Nanobody design against a flavin reductase like domain-containing protein

The target is a flavin reductase like domain-containing protein from Bacillales.

Target sequence: MDTKLLRQTFGKFPTGVTVVTWFDGVGINGITVNSFTSVSLEPALALVSIDKKANALSQMKNNAFTINILSDQQESIAWQFAGRKQEGLEITWIKDGIAPKIEDVCAFIECKPWKEVDAGDHVLFIGEILNFGRTNSEALTFFEGKMGSTKQFIQQ

Starting nanobody, numbered sequentially along the chain: EVQLVESGGGLVQPGGSLRLSCAASGFTFSDYNMGWFRQAPGQEREFVALISWSDGSTDYEDSAKGRFTISRDNAKNTVYLQMNSLKPEDTGVYFCAAEYVSVSGIAAGYYWGQGTQVTVSS

This is the structural model for those sequences.
């Protein structure tokens, strides 16, 4: 299997960018993924797919989490939780629920654990949606390995 | 076994230059974003530069822009960091990094080298 070609092929599907965040018992942790999927409205479910090599895997087990859909002004937050520490980055946290939220995101989806599915080298974390919200911000996008903005959608 | 072996560190005067190299083995080098991080004593490891596996695009931390150039040679499984106009603030251990990328395309972690010391002092 040519893994490089497969990843390039996956990269032809444009996505948003999310940071999944949770309380780990001593503070707040998170991981950047673009593997978000809306799953169901009844019950209300969403999922993210998390690499088994990520430290996040053990911390997310049976834990509540927020899916923070980032705005186009939050690229540095995306890199911070993708393993590239951003010098001087300040994040304002909203802690009014069962999982932490990032202020000023494009949208958030706050979940309690529902089901975890072993899927090869990833685990699918399916959450039941307890709270959600959105702003009017443009979204951060990911296409062919590069971040962008929904501001570049068709304009007349 | 993943191995990243850095070389090219040393002592240099302010304003000087160094070229770091990192020889990689134990993985398909062309499939990984490759990068450099540095760690000053008592500090956390900090991002310096990254070069994409897919198109060779580069990214730099602010203080490195215009002074440092990352490059890669996929035929030799080697990543380089050309460091010019060095400042005392650049002093630290420089680590080569292979960014493993999840199937979804955003990085989930790093393999690390053992590091090479860079010291910039008069």
């Amino acid at each position: 299997m040519d893994t490089k070609l497969l990843r390039q092929t996956f990269g032809k599907f444009p996505t948003g960018v999310t940071v999944v965040t949770w309380f780990d018992g001593v503070g707040i942790n998170g991981i950047t993924v673009n593997s978000f999927t809306s799953v169901s409205l009844e019950p209300a479910l969403a999922l993210v797919s998390i690499d088994k090599k990520a430290n996040a895997l053990s911390q997310m087990k049976n834990n509540a989490f927020t899916i923070n859909i980032l705005s186009d002004q939050q690229e540095s937050i995306a890199w911070q939780f993708a393993g590239r520490k951003q010098e001087g980055l300040e994040i304002t946290w909203i802690k009014d629920g069962i999982a932490p939220k990032i202020e000023d995101v494009c949208a958030f989806i706050e979940c309690k654990p529902w089901k975890e599915v072993d899927a090869g080298d990833h685990v699918l974390f399916i959450g039941e949606i307890l709270n959600f919200g959105r702003t009017n911000s443009e979204a951060l996008t990911f296409f062919e390995g590069k971040m962008g903005s929904t501001k570049q959608f068709i304009q007349q | 076994e993943v191995q990243l072996v850095e070389s090219g560190g040393g002592l240099v005067q302010p304003g000087g230059s160094l070229r770091l190299s990192c020889a990689a083995s134990g993985f398909t080098f062309s499939d990984y974003n490759m990068g450099w991080f540095r760690q000053a004593p008592g500090q956390e490891r900090e991002f310096v530069a990254l070069i994409s596996w897919s198109d060779g695009s580069t990214d730099y931390e602010d203080s490195a822009k215009g002074r440092f150039t990352i490059s890669r040679d996929n035929a030799k499984n080697t990543v380089y960091l050309q460091m010019n106009s060095l400042k005392p603030e650049d002093t630290g251990v420089y680590f080569c990094a292979a960014e493993y990328v999840s199937v979804s395309g955003i990085a989930a972690g790093y393999y690390w080298g053992q590091g090479t010391q860079v010291t910039v002092s008069s």

All structures and effects on binding here are computed, not measured, and reflect how a structure prediction model judges the interface.

Variant 1. Y110E, in CDR3, underperforms the starting design in silico. The binder's Tyr110 rests against target Gly83, and with glutamate there the model cannot place the binder reliably. Glycine leaves its backbone exposed, a surface that may suit a flat ring better than a carboxylate. The starting sequence remains the working design.

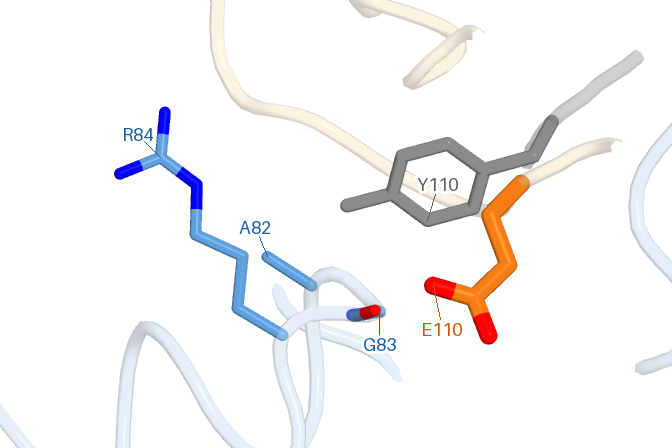
Y110E beside target Ala82, Gly83 and Arg84, with the old side chain gray, the new one orange and target residues blue. Only one of the repeated predictions is pictured each time, with dashes for its possible hydrogen bonds; the text counts only contacts that most of the models share.

Variant 2. G56D, in CDR2, is predicted to strengthen binding. Neither glycine nor aspartate makes a lasting contact with the target here, and the binder's Ile106 loses its contact with target Val17, so the contacts do not explain the gain. Asp56 joins the working design.

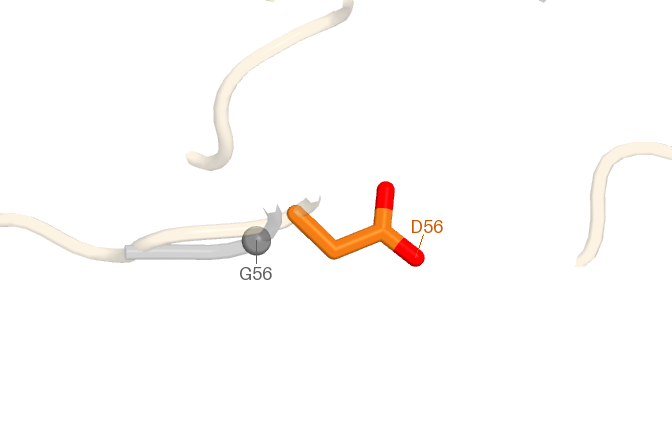
G56D, with no target residue near enough to draw.

Variant 3. For Y110H, the predicted effect is positive. Histidine lies against target Gly83 as tyrosine did, and the binder's framework Glu46 gains a contact with target Glu87. Together with Y110E, this suggests that a ring suits the position and that a smaller one is enough. His110 is carried forward.

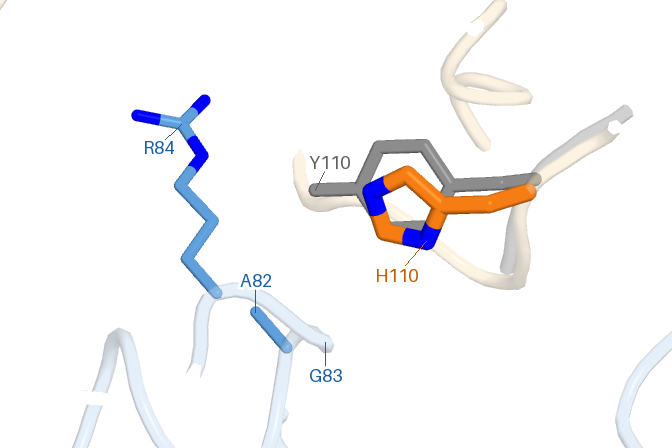
Y110H beside target Ala82, Gly83 and Arg84.

Variant 4. Y100R, in CDR3, leaves predicted affinity about the same. The binder's Tyr100 hydrogen-bonds to target Asp51 and touches target Lys53. Arginine forms a salt bridge with Asp51 but brings its positive charge close to Lys53, so attraction and repulsion may cancel. Hydrogen bonds from binder Trp53 and Ser57 to target Lys4 and Lys146, respectively, also disappear. Tyr100 stays.

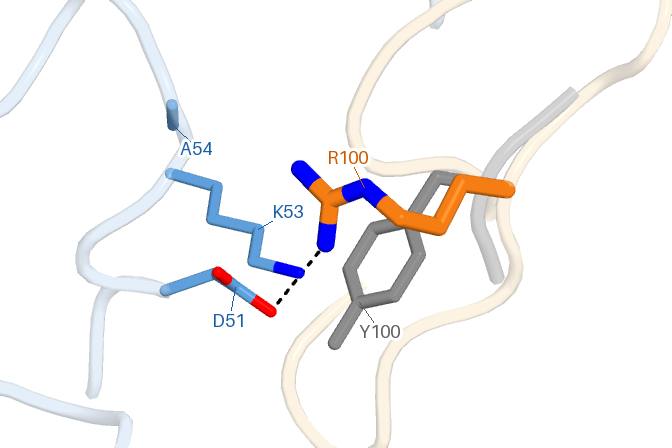
Y100R near target Asp51, Lys53 and Ala54.

Variant 5. With E99D, in CDR3, predicted affinity is far lower. The binder's Glu99 forms a salt bridge with target Arg84, whereas the aspartate variant yields no dependable bound structure. Aspartate keeps the charge but is a methylene shorter, which suggests that reach matters. Glu99 is retained.

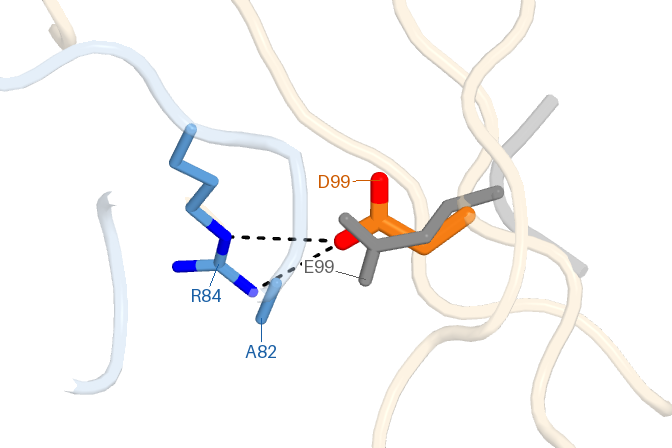
E99D near target Ala82 and Arg84.

Variant 6. V101Y, in CDR3, is predicted to weaken binding. Valine only grazes target Arg7, while tyrosine settles against it, but the binder's Ala108 loses contact with target Asp51. The larger ring may gain its contact by shifting the rest of the loop. The mutation is dropped.

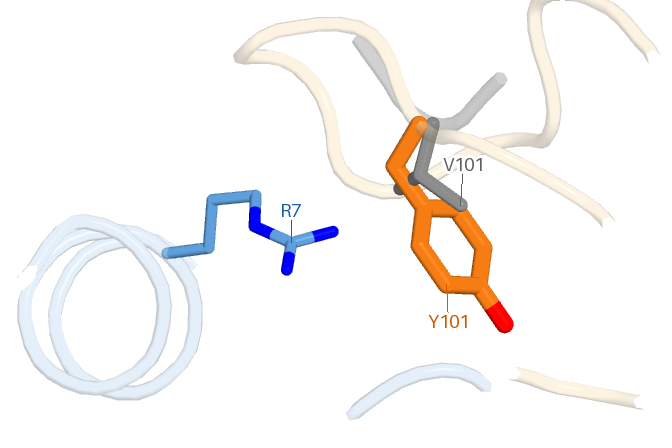
V101Y beside target Arg7.

Variant 7. Y100F underperforms the working design in silico. Phenylalanine still touches target Lys53, but it no longer contacts target Asp51 and lacks the hydroxyl that bonded to it. The backbone hydrogen bond between binder Trp53 and target Lys4 also goes. Since arginine is tolerated despite that same loss, position 100 probably needs a hydrogen-bond donor more than a ring. Tyrosine is kept.

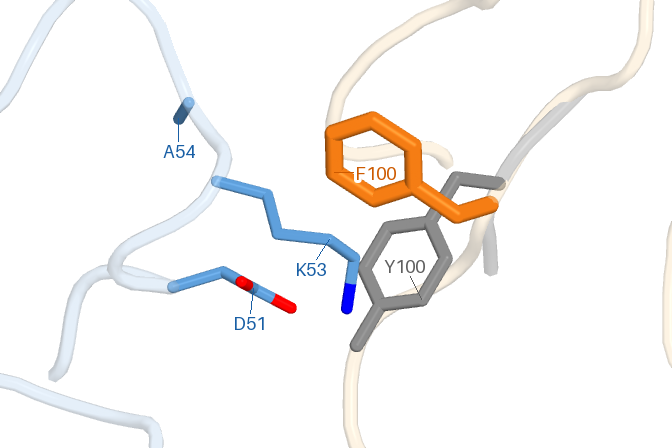
Y100F near target Asp51, Lys53 and Ala54.

Variant 8. The predicted effect of I106W+A108F, both in CDR3, is strongly negative. The binder's Ile106 sits against target Thr32, Val33, Asn34 and Phe142, and tryptophan extends this to Val17, Ala78, Trp79, Ala82 and Met147. Binder Phe108 keeps alanine's contact with target Asp51 and adds Ile31, Lys53 and Ala54. Meanwhile, binder Ser57 loses its hydrogen bond to target Lys146, and binder Ala107 parts from target Ala82. The combined bulk may strain the loop, though neither mutation can be blamed alone. Neither is kept.

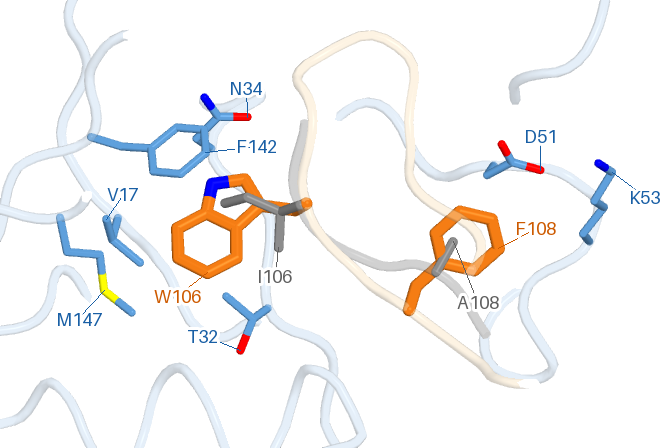
I106W+A108F among target Val17, Thr32, Asn34, Asp51, Lys53, Phe142 and Met147.

Variant 9. E99R is predicted to weaken binding greatly. It removes the acidic partner of target Arg84, and the model no longer settles on a placement for the binder. Repulsion between the arginines is a likely cause. Read alongside E99D, this points to a need for both glutamate's charge and its length, and Glu99 stays.

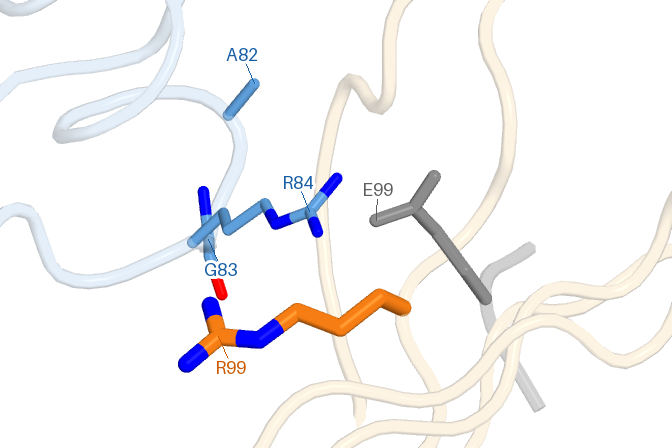
E99R near target Ala82, Gly83 and Arg84.

Variant 10. L50I, in CDR2, outperforms the working design in silico. Both isomers lie against target Arg84. Binder Ser102 gains contact with target Asp51, yet binder Asp59 loses its salt bridge to Arg84 and approaches the like charge of target Glu75, and binder Trp53 loses its backbone hydrogen bond to target Lys4. Isoleucine's branching may fit better, but the contacts give no clear explanation. Ile50 is adopted.

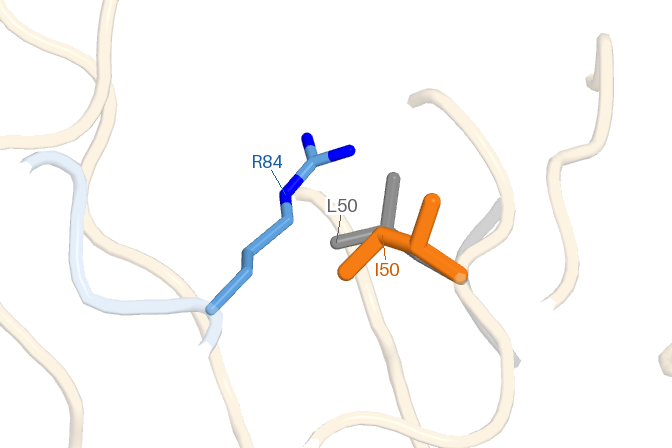
L50I beside target Arg84.

Variant 11. Predicted affinity is lower with S57D+I106L. In CDR2, Asp57 turns a marginal contact with target Lys146 into a salt bridge. In CDR3, Leu106 keeps isoleucine's contacts with target Thr32, Asn34 and Phe142 and adds Val33. Both changes look favorable, so the contacts leave the decline unexplained, and it cannot be assigned to either mutation. Both are discarded.

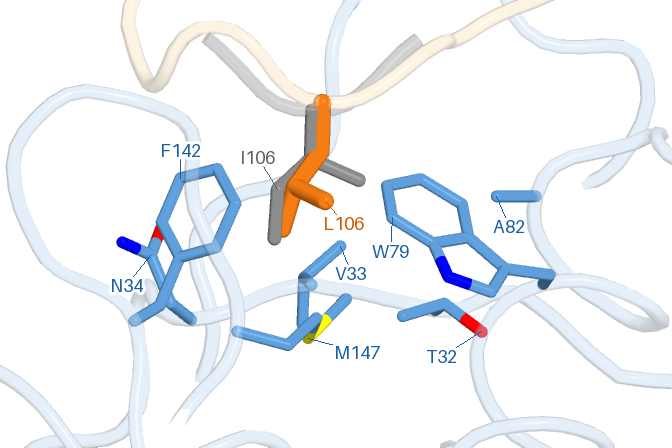
I106L among target Thr32, Val33, Asn34, Trp79, Ala82, Phe142 and Met147.

Variant 12. A108P has a negative predicted effect. Proline keeps alanine's contact with target Asp51 and adds Ala54, while binder Ser102 gains hydrogen bonds to target Asp51 and His122. These gains do not account for the result, although proline's rigid backbone may carry a cost in this version of the loop. The working design is unchanged.

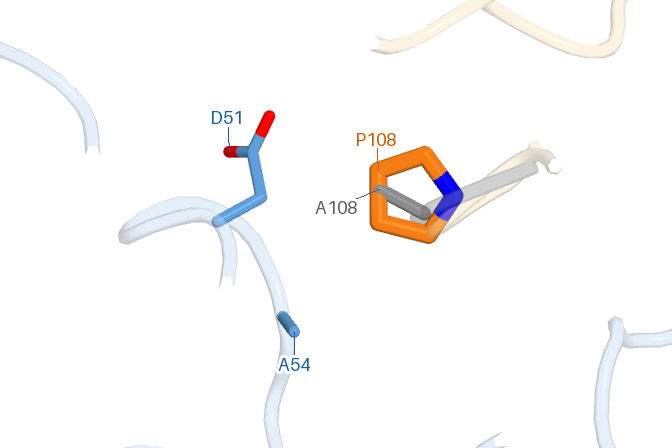
A108P near target Asp51 and Ala54.

Variant 13. Y100F, now in the design carrying Ile50, underperforms by a wide margin in silico. Again the ring stays against target Lys53 while the hydrogen bond to target Asp51 disappears. A new backbone hydrogen bond between binder Ser104 and target Asn34 does not appear to compensate. The repeat supports the value of a donor at position 100, and Tyr100 remains.

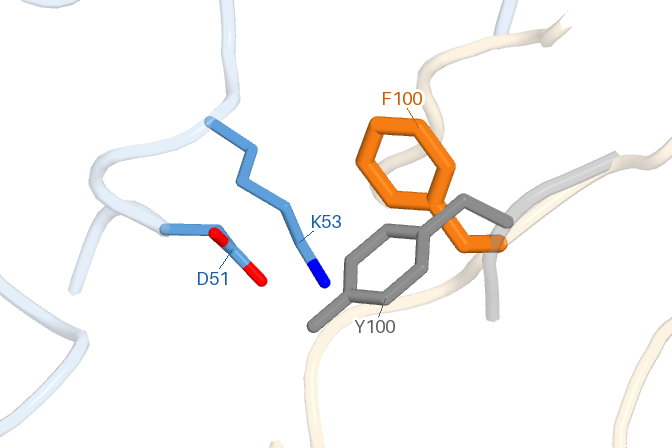
Y100F beside target Asp51 and Lys53.

Variant 14. D55N+S104R is predicted to weaken binding. Neutralizing Asp55 in CDR2 removes its salt bridge with target Lys146. In CDR3, Ser104 lightly brushes target Asn34, and arginine adds only glancing contacts with target Phe13, Thr15, Ser35 and Phe142. Binder Ser102 also parts from target Asp51. The pair seems to trade a charge pair for loose contacts, though the effects are not separated. Neither mutation is retained.

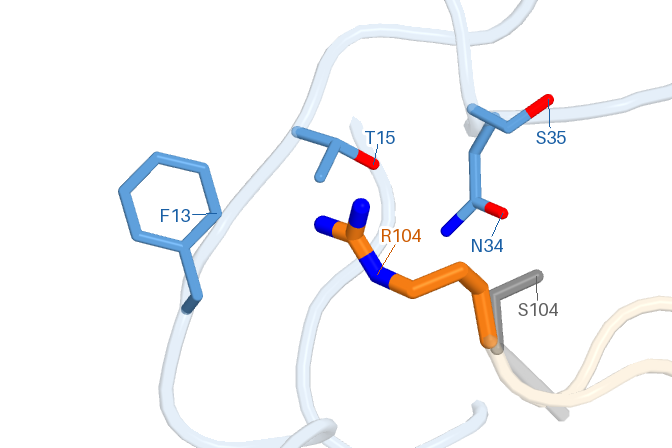
S104R near target Phe13, Thr15, Asn34 and Ser35.

Variant 15. H110Q gives much lower predicted affinity. Glutamine still touches target Gly83 and adds a hydrogen bond to the backbone of target Ala82. However, binder Asp55 loses its salt bridge to target Lys146, and binder Ser102 its contact with target Asp51. Glutamate and glutamine both fall short of the rings they replace, so a ring here may help seat the binder. His110 stays.

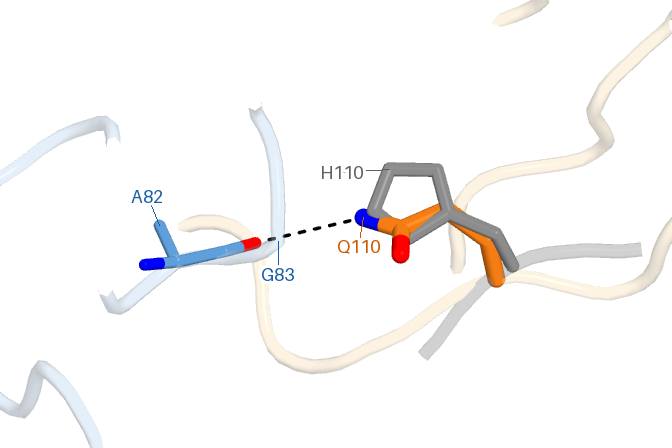
H110Q beside target Ala82 and Gly83.

Variant 16. For D31R+A108L, the predicted effect is sharply negative. In CDR1, Asp31 only skims target Lys4 and Arg7, whereas arginine lies against Lys4 and makes a backbone hydrogen bond to it. Binder residue 108 leaves target Asp51 for Trp79, Ala82 and Arg84, bonding backbone to backbone with Ala82, and binder Ser102 also loses Asp51. Either positive charge near a basic helix or a rearranged CDR3 could be responsible. Both mutations are dropped.

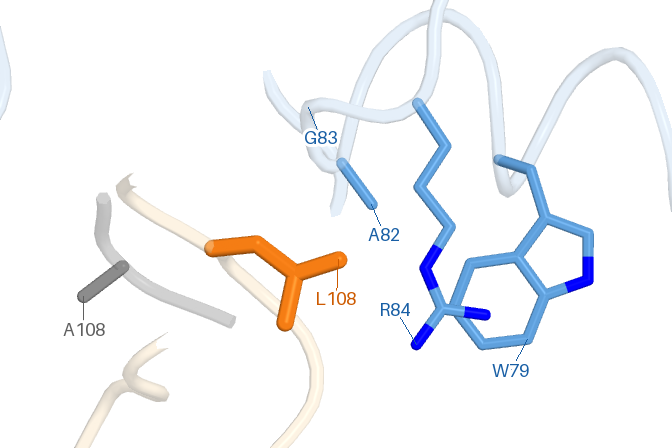
A108L near target Trp79, Ala82, Gly83 and Arg84, with the old binder laid onto the new pose.

Variant 17. I106F+A108P outperforms the working design in silico. Binder Phe106 keeps isoleucine's contacts with target Thr32 and Phe142, gives up Asn34, and reaches Val17, Val33, Trp79, Ala82 and Met147, a largely hydrophobic pocket suited to a nonpolar ring. Binder Pro108 touches target Lys53 and Ala54 as well as Asp51. Binder Tyr100 moves from target Lys53 to hydrogen-bond with target Arg7, and binder Ser30 gains a backbone hydrogen bond to target Lys4. Because A108P alone underperforms, the gain appears to depend on Phe106, by itself or in cooperation with proline. Both enter the working design.

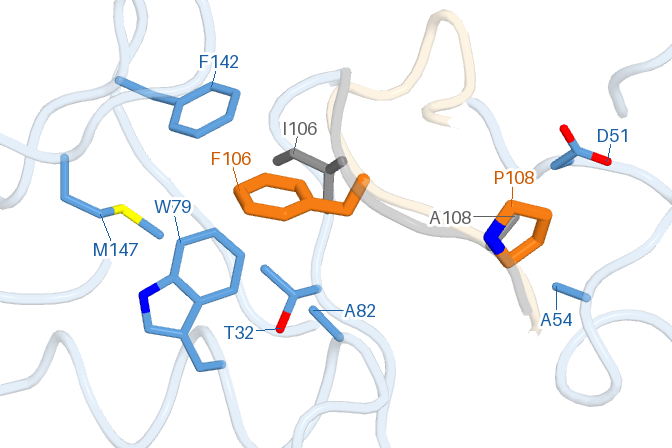
I106F+A108P among target Thr32, Asp51, Ala54, Trp79, Ala82, Phe142 and Met147.

Variant 18. S102Y, in CDR3, is predicted to weaken binding severely. The binder's Ser102 hydrogen-bonds to target Asp51 and His122, while tyrosine makes only faint contact with target Arg7, Asp121 and His122. Hydrogen bonds from binder Tyr100 to target Arg7 and from binder Gly105 to target Asn34 are also lost, although binder Ser104 and Phe106 gain contacts with Asn34. Tyrosine is probably too long to put its hydroxyl where serine does. Ser102 is kept.

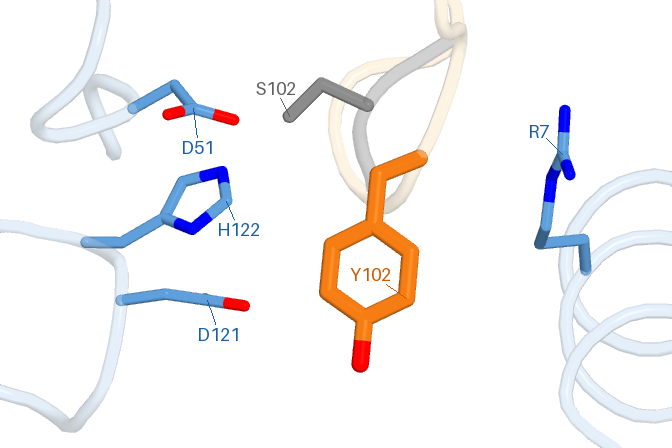
S102Y near target Arg7, Asp51, Asp121 and His122.

The best design overall is variant 17, which carries L50I+G56D+I106F+A108P+Y110H. Its predicted affinity is far higher than that of the starting nanobody, and its interface is modelled with confidence.

Final sequence: EVQLVESGGGLVQPGGSLRLSCAASGFTFSDYNMGWFRQAPGQEREFVAIISWSDDSTDYEDSAKGRFTISRDNAKNTVYLQMNSLKPEDTGVYFCAAEYVSVSGFAPGHYWGQGTQVTVSS

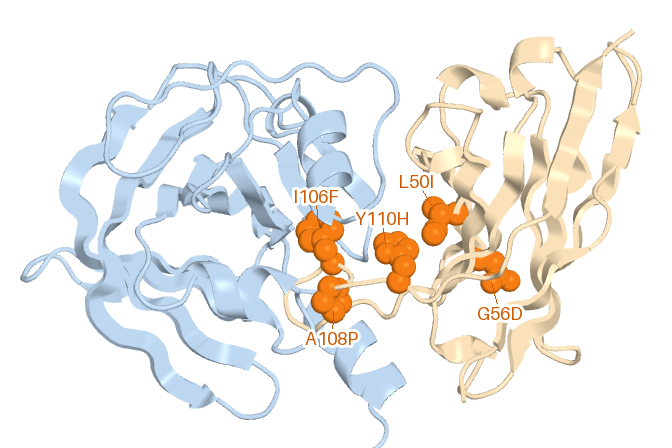
The final complex, with the target pale blue, the binder pale orange and side chains that differ from the start as orange spheres.

Against this target, the predictions favor an interface carried mainly by CDR3. They prefer phenylalanine at binder position 106, in the pocket around target Trp79, Phe142 and Met147, paired with proline at 108. Nearby, they favor a small hydroxyl side chain at 102 for target Asp51 and His122, a hydrogen-bond donor at 100, and a ring at 110 against target Gly83, with histidine the best tried.

Around that core, the favored binder meets target Arg84 with the charge and reach of Glu99 and the nonpolar surfaces of Ile50, Phe37 and Phe47. Its Asp55 pairs with target Lys146, and its Trp53 lies along target Lys4, Arg7 and Gln8. Aspartate is also preferred to glycine at 56, without a steady contact to explain why.

The predictions argue against shortening Glu99 or reversing its charge, removing the donor at 100, placing tyrosine at 101 or 102, exchanging the ring at 110 for glutamate or glutamine, and combining large aromatics at 106 and 108. Several variants gain contacts yet lose predicted affinity, so each new contact should be weighed against what shifts elsewhere in the interface.